# Mutating a minibinder against RNA 2',3'-cyclic phosphodiesterase

Our target is RNA 2',3'-cyclic phosphodiesterase from Rhodobacter.

Target sequence: MRVFLGIMLPEALWGAVAALQAELGCGRPVAGEALHLTLLFLGDLELPELERLHEDISALPVAPFEVVLAGLDVIESGDRGRVLALKLRPSPALEALQAKLAQAARRAGLALERRRFRPHVTIARFNAGLTETQAARLGHLLESRGDVVLPAWRVGGFSMLRSHLTRAGAEYEVLADYPEAP

Starting minibinder: SAEAAIKWMEDYAEYMERKYRKAKSKKEKKRLARIFFIIISFFADYEDKEVARVADRLKREFRRLMS

Co-folded model of the target and the binder:
Amino acid sequence: MRVFLGIMLPEALWGAVAALQAELGCGRPVAGEALHLTLLFLGDLELPELERLHEDISALPVAPFEVVLAGLDVIESGDRGRVLALKLRPSPALEALQAKLAQAARRAGLALERRRFRPHVTIARFNAGLTETQAARLGHLLESRGDVVLPAWRVGGFSMLRSHLTRAGAEYEVLADYPEAP
Amino acid sequence: SAEAAIKWMEDYAEYMERKYRKAKSKKEKKRLARIFFIIISFFADYEDKEVARVADRLKREFRRLMS
Repeated sequence: MRVFLGIMLPEALWGAVAALQAELGCGRPVAGEALHLTLLFLGDLELPELERLHEDISALPVAPFEVVLAGLDVIESGDRGRVLALKLRPSPALEALQAKLAQAARRAGLALERRRFRPHVTIARFNAGLTETQAARLGHLLESRGDVVLPAWRVGGFSMLRSHLTRAGAEYEVLADYPEAP
Repeated sequence: SAEAAIKWMEDYAEYMERKYRKAKSKKEKKRLARIFFIIISFFADYEDKEVARVADRLKREFRRLMS
């Protein structure tokens, strides 16, 4: 079971993202309900590892903080290839949360990838290369919207998500929310 | 076609080089250069070897402009 920890994008921001996706007009746009900020990739987990991690992170307090998506760029996204992504303004609170989650995962015995935390929200994926027309549209979008800033939103928690490949691409299932609902 | 992709890339490189030379700030020059390399890199991954070779040549030429 491929698992990660992340923050789902609030519905209030879906319209602004959809507008950027419409200006792009190519690639595979990410549906609003699948938009997310990845905090930590956990890889393939077995049930005992999942249960230990769940217990540790269930106890973590999460004080709310603001996040601002700012900047549009094309980045390498691991085994997913190149993606169009919104970047984040620096957030010490987000970095602290991610560090605490990484520590909890290590205490649970997980072997984490060694890489810098580069928070972003993928909004579209590209398959193979681009046609001339698609490249022109992407180039124009990056020129005109590269400094875009979306409204701030308040983060009060995070989720454990499962990902798996289908014929339509990657799909995500929320396994748990933190803090847990009453 | 390969010929169409090559023509487009050459025209695009000329366009972006002109914008780069005309840009008034180092910040804008860096932004334009990043966009150029992003776009051309999609063609460097083409299976057609001539397209990929031209993409690589245009990237080298742009780097020389930046130095």

The structures here are computed, and every effect on binding is a prediction drawn from them rather than a measurement.

## Step 1: R31H

We begin on the binder's second helix, where R31 rests against target E143 and hydrogen-bonds to the backbone of L142 and E143. With histidine there, predicted affinity falls. H31 keeps only the bond to L142, probably because it lacks arginine's reach. We stay with the starting design.

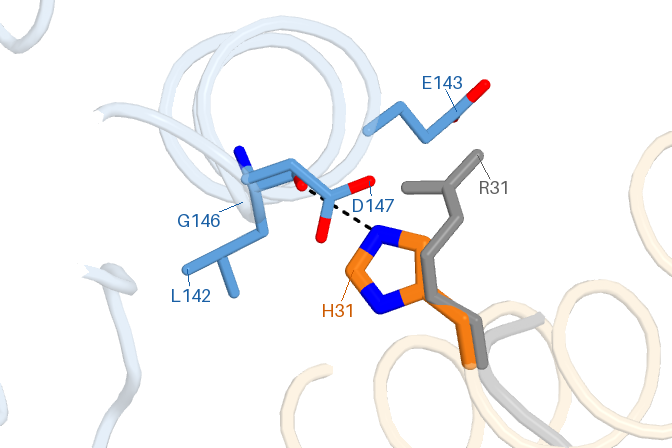
R31H beside target L142, E143 and D147, with the old side chain gray, the new one orange and target residues blue. Each close-up shows one of several predicted models, with close polar atoms joined by dashes; the text goes by what most predictions agree on, which may be fewer bonds.

## Step 2: A5Y+I39R

Binder A5, on the first helix, makes a backbone hydrogen bond to target E132, while I39, on the second, lies against target L138 and G139. This pair is predicted to be severely damaging, and no reliable binding pose emerges. A long, charged arginine may suit the snug site at 39 poorly, but we cannot separate the two mutations.

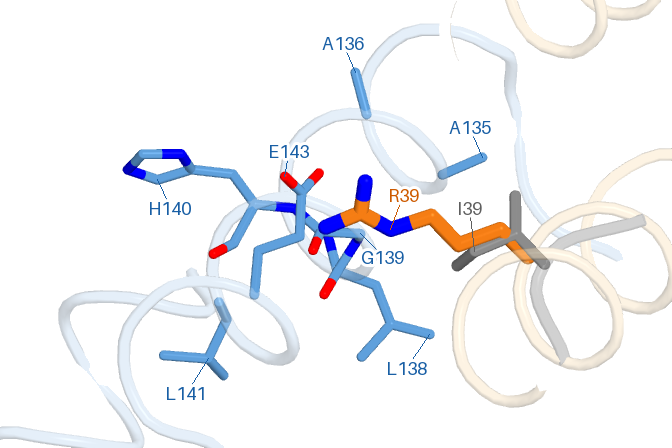
I39R, overlaid on the earlier pose, near target A135, L138 and G139.

## Step 3: K30D

K30 sits on the binder's second helix and has no lasting contact with the target. Reversing its charge is expected to enhance affinity, and K30D joins the running best. D30 has no steady partner either, so contacts don't explain the gain. Perhaps an acid eases repulsion in a stretch of the binder crowded with lysine and arginine.

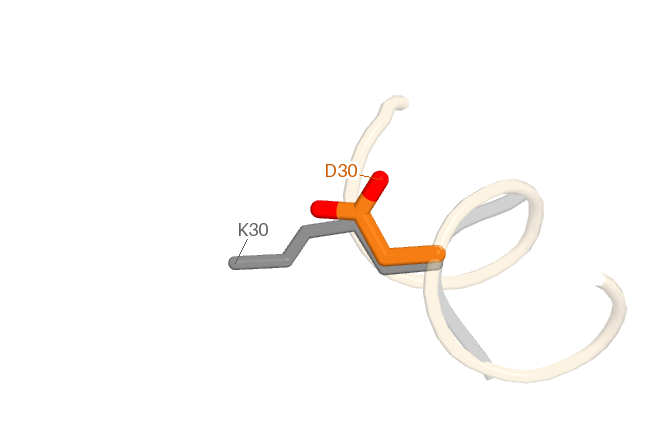
K30D, with no target residue near enough to be drawn.

## Step 4: I38H+I39W

Now take two neighbours on the second helix: I38 touches target V74 and L142, and I39 touches target L138 and G139. Predicted affinity falls sharply. The binder can no longer be placed with confidence, plausibly because a polar ring and a very bulky one fit this hydrophobic patch badly.

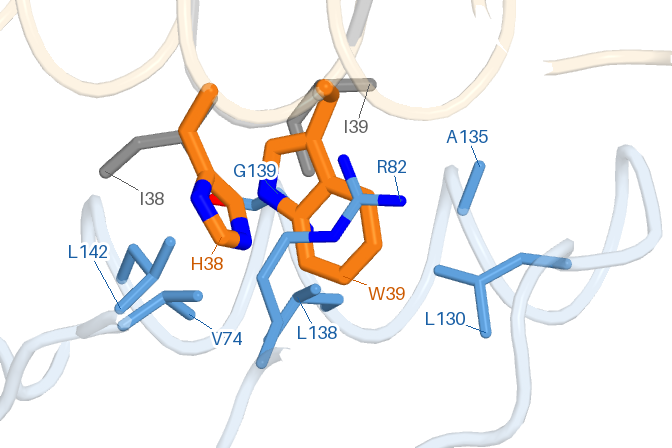
I38H+I39W, overlaid on the earlier pose, near target V74, L138, G139 and L142.

## Step 5: W8N+Y46H

On the binder's first helix, W8 covers target E132, A135 and A136, while loop residue Y46 hydrogen-bonds to the backbone of target L130. The modelled interface deteriorates badly. N8 reaches only E132, and H46 loses the L130 bond and merely grazes E132. Binder Y12 and Y15 gain some packing, but A5 and R34 lose hydrogen bonds. Giving up large aromatic side chains is the likely cost, though either mutation could dominate.

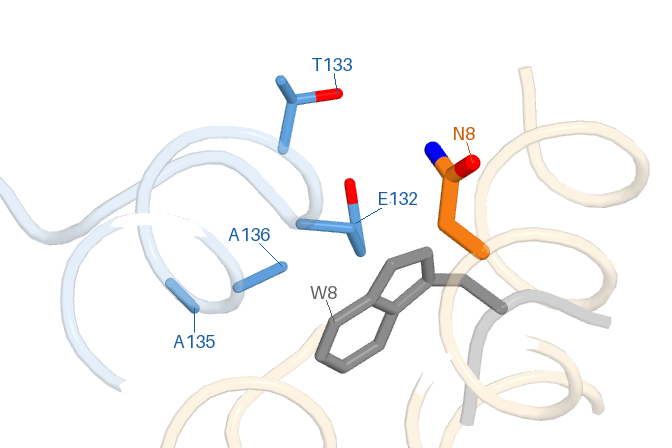
W8N beside target E132, A135 and A136.

## Step 6: K19R+F42L

K19, on the binder's first helix, forms a salt bridge with target E143. F42, on the second, nestles among target R82, F126, L130 and L138. Together the mutations are expected to reduce affinity greatly. R19 keeps the bridge, but L42 loses F126 and L138, and binder A5 and Y15 lose hydrogen bonds. An underfilled pocket is a reasonable suspect.

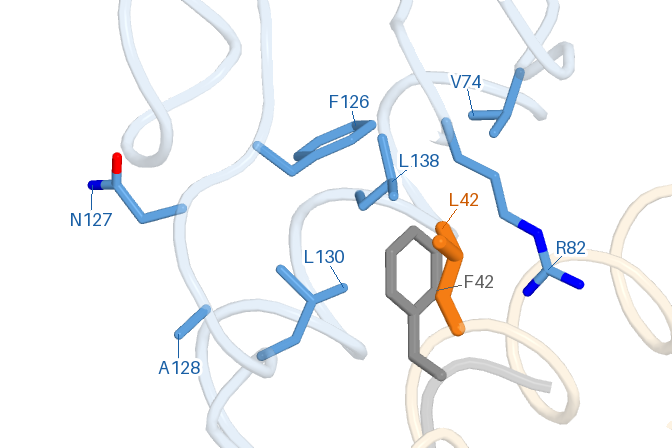
F42L among target R82, F126, L130 and L138.

## Step 7: A5L+R31H

Here we change binder A5, whose backbone bonds to target E132, along with R31, which holds target L142 and E143. The combination is predicted to be very harmful. L5 leans on E132 without the hydrogen bond, H31 again lets go of E143, and binder Y46 loses its bond to target L130. The new packing apparently cannot repay those losses.

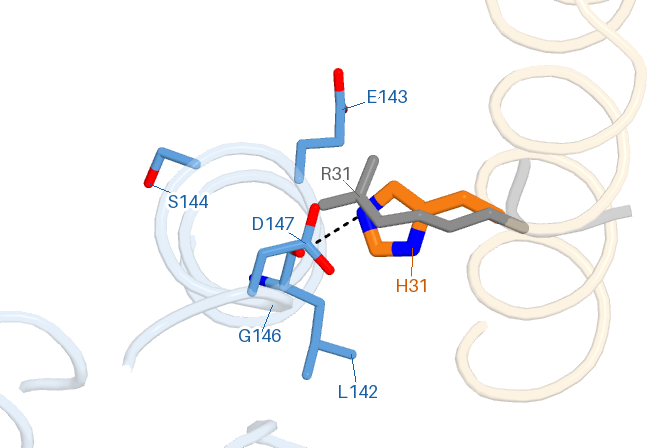
R31H near target L142, E143 and D147.

## Step 8: I39Y

This time binder I39, lying against target L138 and G139, changes alone. Predicted affinity drops steeply, and there is no dependable pose. Glycine has no side chain, so the helices can approach closely at G139, and a tyrosine ring probably forces them apart. Such crowding could also account for steps 2 and 4.

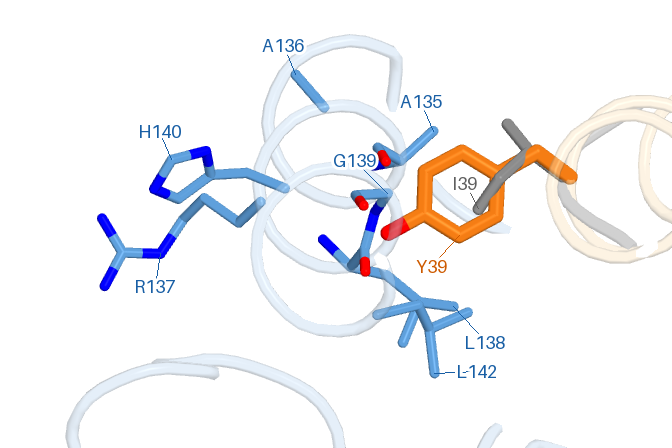
I39Y, overlaid on the earlier pose, near target L138, G139 and L142.

## Step 9: F42M

We return to binder F42, in the pocket formed by target R82, F126, L130 and L138. Methionine is predicted to be tolerated, with about the same affinity. M42 touches all of these and target V74 too, while some contacts elsewhere come and go. Its flexible chain seems able to fill the space of the ring. The running best keeps F42.

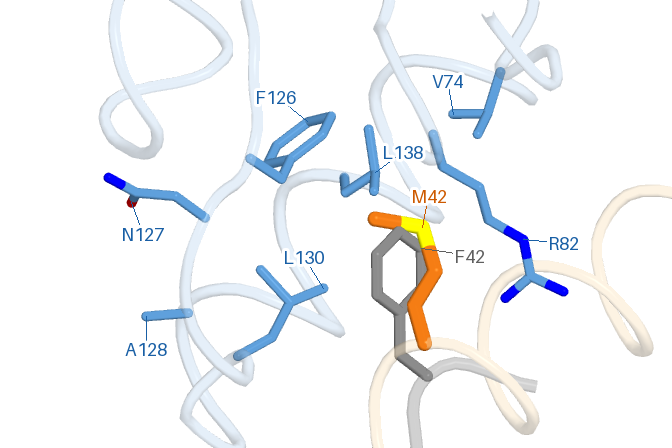
F42M among target V74, R82, F126, L130 and L138.

## Step 10: R31V+I39V

Valine now replaces both binder R31, the partner of target L142 and E143, and I39, the partner of target L138 and G139. The result is predicted to be highly damaging, with no trustworthy pose. Valine cannot supply arginine's side-chain hydrogen bonds and may leave a gap at 39, but the share of each is unknown.

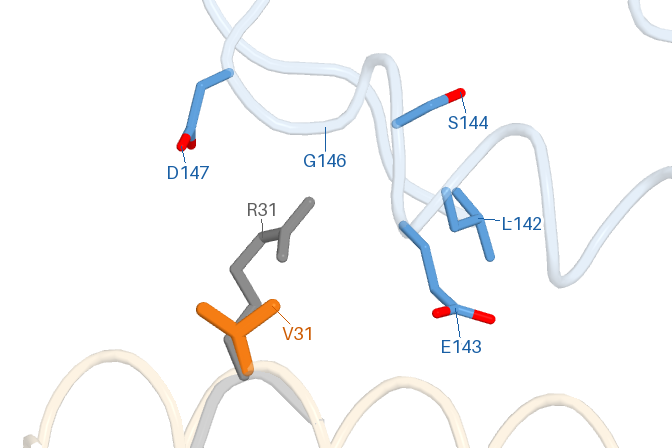
R31V, overlaid on the earlier pose, near target L142, E143 and D147.

## Step 11: F42L

What about leucine alone in place of binder F42, among target R82, F126, L130 and L138? It is expected to reduce affinity, though less drastically than the pair in step 6. L42 again misses F126 and L138, and although binder F43 picks up target T131 and E132, other contacts slip away. Since methionine is tolerated, reach and shape probably matter more here than aromaticity.

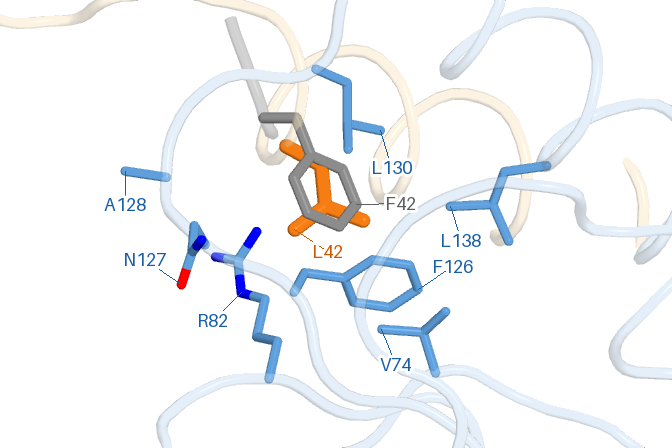
F42L beside target R82, F126, L130 and L138.

## Step 12: R31K

Next, lysine replaces binder R31, which bonds to the backbone of target L142 and E143. The swap is predicted to be harmless, without a clear gain, so R31 stays. K31 still packs against E143 and bonds to its backbone, and it adds a salt bridge to target D147. That may offset losing both the L142 bond and binder Y15's bond to E143.

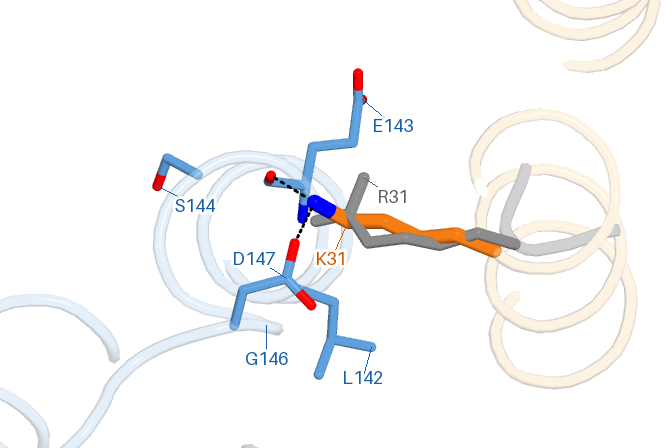
R31K beside target L142, E143 and D147.

## Step 13: F42Y+F43P

Binder F42 occupies the pocket around target F126 and L138, and its neighbour F43 touches target A135. With both mutated, predicted affinity falls a long way and the pose becomes uncertain. Proline probably disrupts the second helix, and tyrosine may bury an unpartnered hydroxyl. Either could be enough.

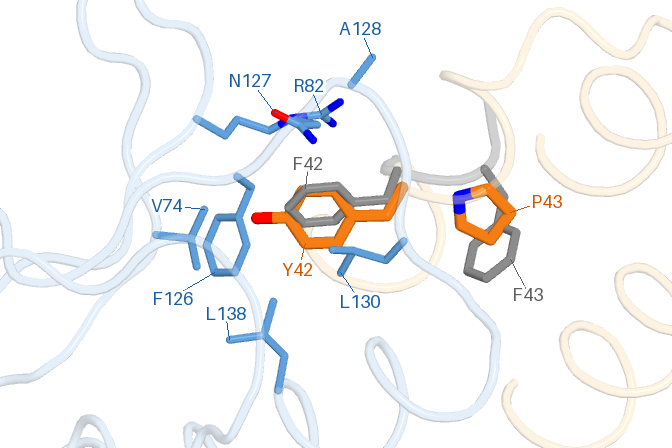
F42Y+F43P, overlaid on the earlier pose, near target R82, F126, L130 and L138.

## Step 14: R31H

We repeat the first mutation, now on a binder carrying K30D, where R31 still holds target L142 and E143. Against this running best, the modelled interface deteriorates severely. H31 once more bonds only to L142, which supports the idea that this position needs to reach E143.

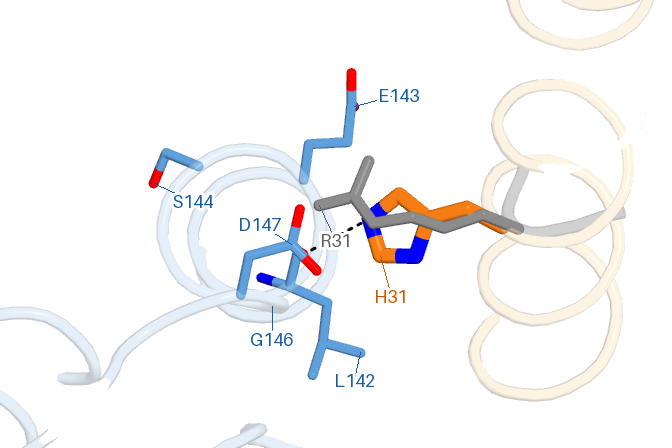
R31H next to target L142, E143 and D147.

## Step 15: I38D+S41Q

On the second helix, binder I38 sits against target V74 and L142, and S41 makes a backbone hydrogen bond to target R82. These mutations are expected to reduce affinity heavily, and they leave no convincing pose. Burying aspartate's charge against hydrophobic side chains is a likely penalty, although Q41 may contribute.

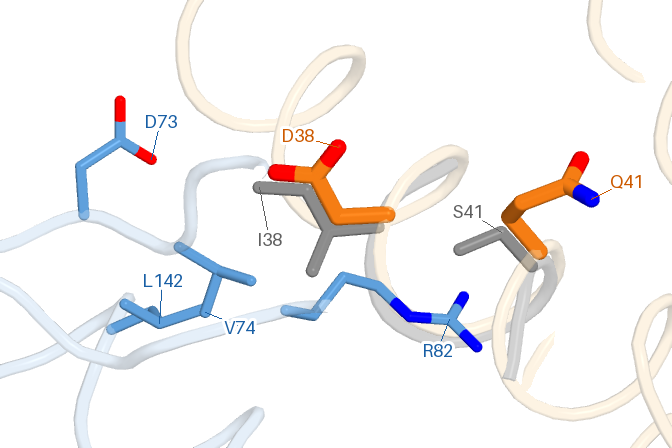
I38D+S41Q, overlaid on the earlier pose, near target D73, V74, R82 and L142.

## Step 16: Y12I+I39M

Y12, on the binder's first helix, only brushes target G139, while I39 presses on target L138 and G139. The pair is predicted to be strongly harmful, and the binder's placement is unreliable. Methionine may be a poor shape for this site, or Y12 may support the binder's fold more than its light target contact suggests.

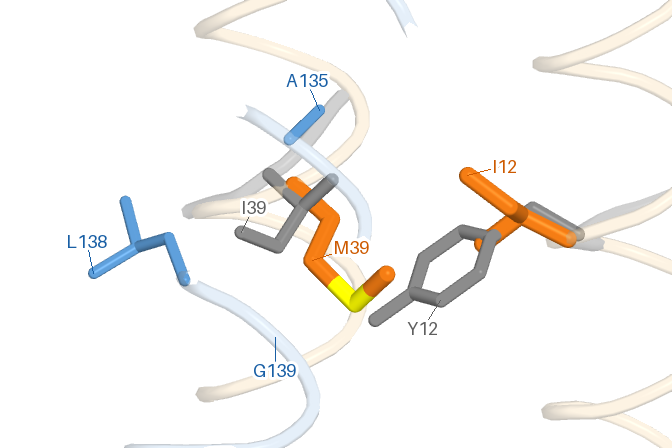
Y12I+I39M, overlaid on the earlier pose, near target A135, L138 and G139.

## Step 17: R31L

Now leucine takes the place of binder R31, beside target L142 and E143. Predicted affinity falls far below the running best. L31 makes no persistent contact, and binder Y15 loses its bond to E143. This site, with its backbone oxygens and acidic side chains, seems to call for a long, positive hydrogen-bond donor.

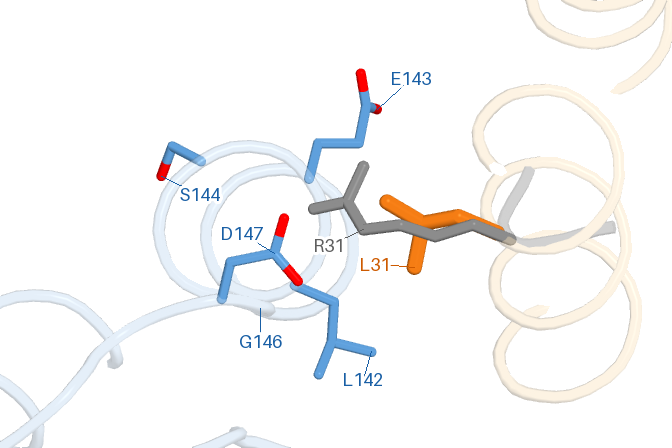
R31L near target L142, E143 and D147.

## Step 18: W8F+K59M

Binder W8 lies across target E132, A135 and A136, while K59, on the third helix, has no regular target contact. This pair is predicted to be advantageous, and both mutations enter the running best. F8 keeps tryptophan's partners, and M59 still has none on the target. Binder Y15 gains packing against target E143, and A5 loses its bond to E132. The smaller ring may seat better, or methionine may help the fold, but we can credit neither alone.

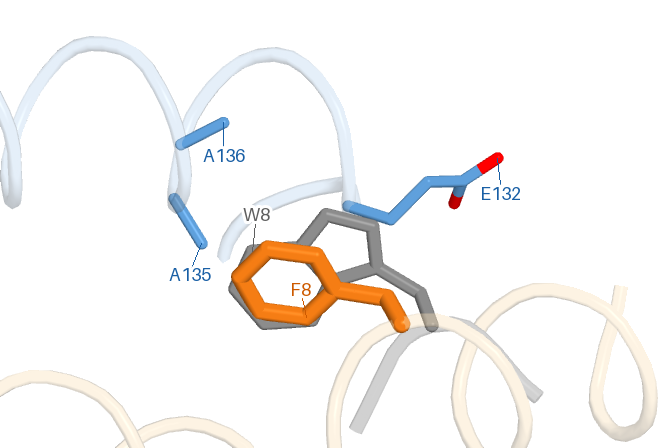
W8F beside target E132, A135 and A136.

## W8F+K30D+K59M

The overall best carries these mutations from steps 3 and 18. Its interface is confidently modelled, and its predicted affinity is far above that of the start.

Final minibinder: SAEAAIKFMEDYAEYMERKYRKAKSKKEKDRLARIFFIIISFFADYEDKEVARVADRLMREFRRLMS

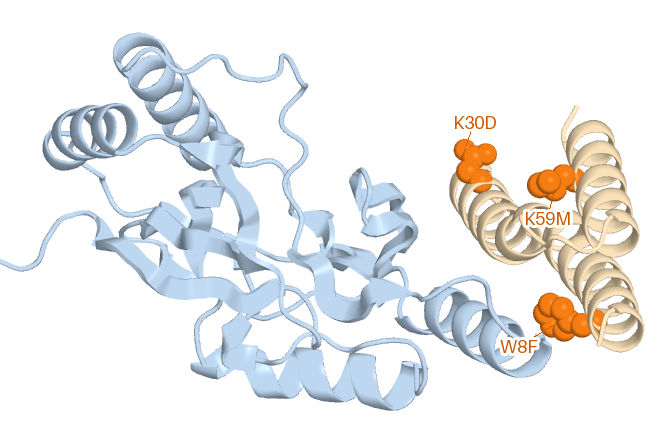
The final complex, with the target pale blue, the binder pale orange and the side chains of W8F, K30D and K59M as orange spheres.

So what does this target want? The predictions favor a closely fitted hydrophobic face on the binder's second helix: I35 and I38 against target L142, I39 against L138 and G139, and F42 reaching F126 and L138. At 42, methionine serves about as well as phenylalanine, while leucine falls short. At 38 and 39 they favor keeping isoleucine, although only I39Y is tested alone.

Around that core, they favor a long, positive side chain at binder position 31, arginine or lysine, to engage target E143. The modelled interface also retains binder Y15 and K19 at E143, salt bridges from binder R34 and D45 to target D73 and R82 respectively, and hydrogen bonds from binder S41 and Y46 to target R82 and L130. An aromatic ring at binder position 8 appears to suit target A135 and A136, and aspartate at 30 is predicted to help without a steady contact.

The predictions argue against histidine or leucine at 31, tyrosine at 39 and leucine at 42. With less certainty, because the evidence comes from pairs, they also warn against other large side chains at 39, polar or charged ones at 38, a small polar one at 8, and proline within the binding helix.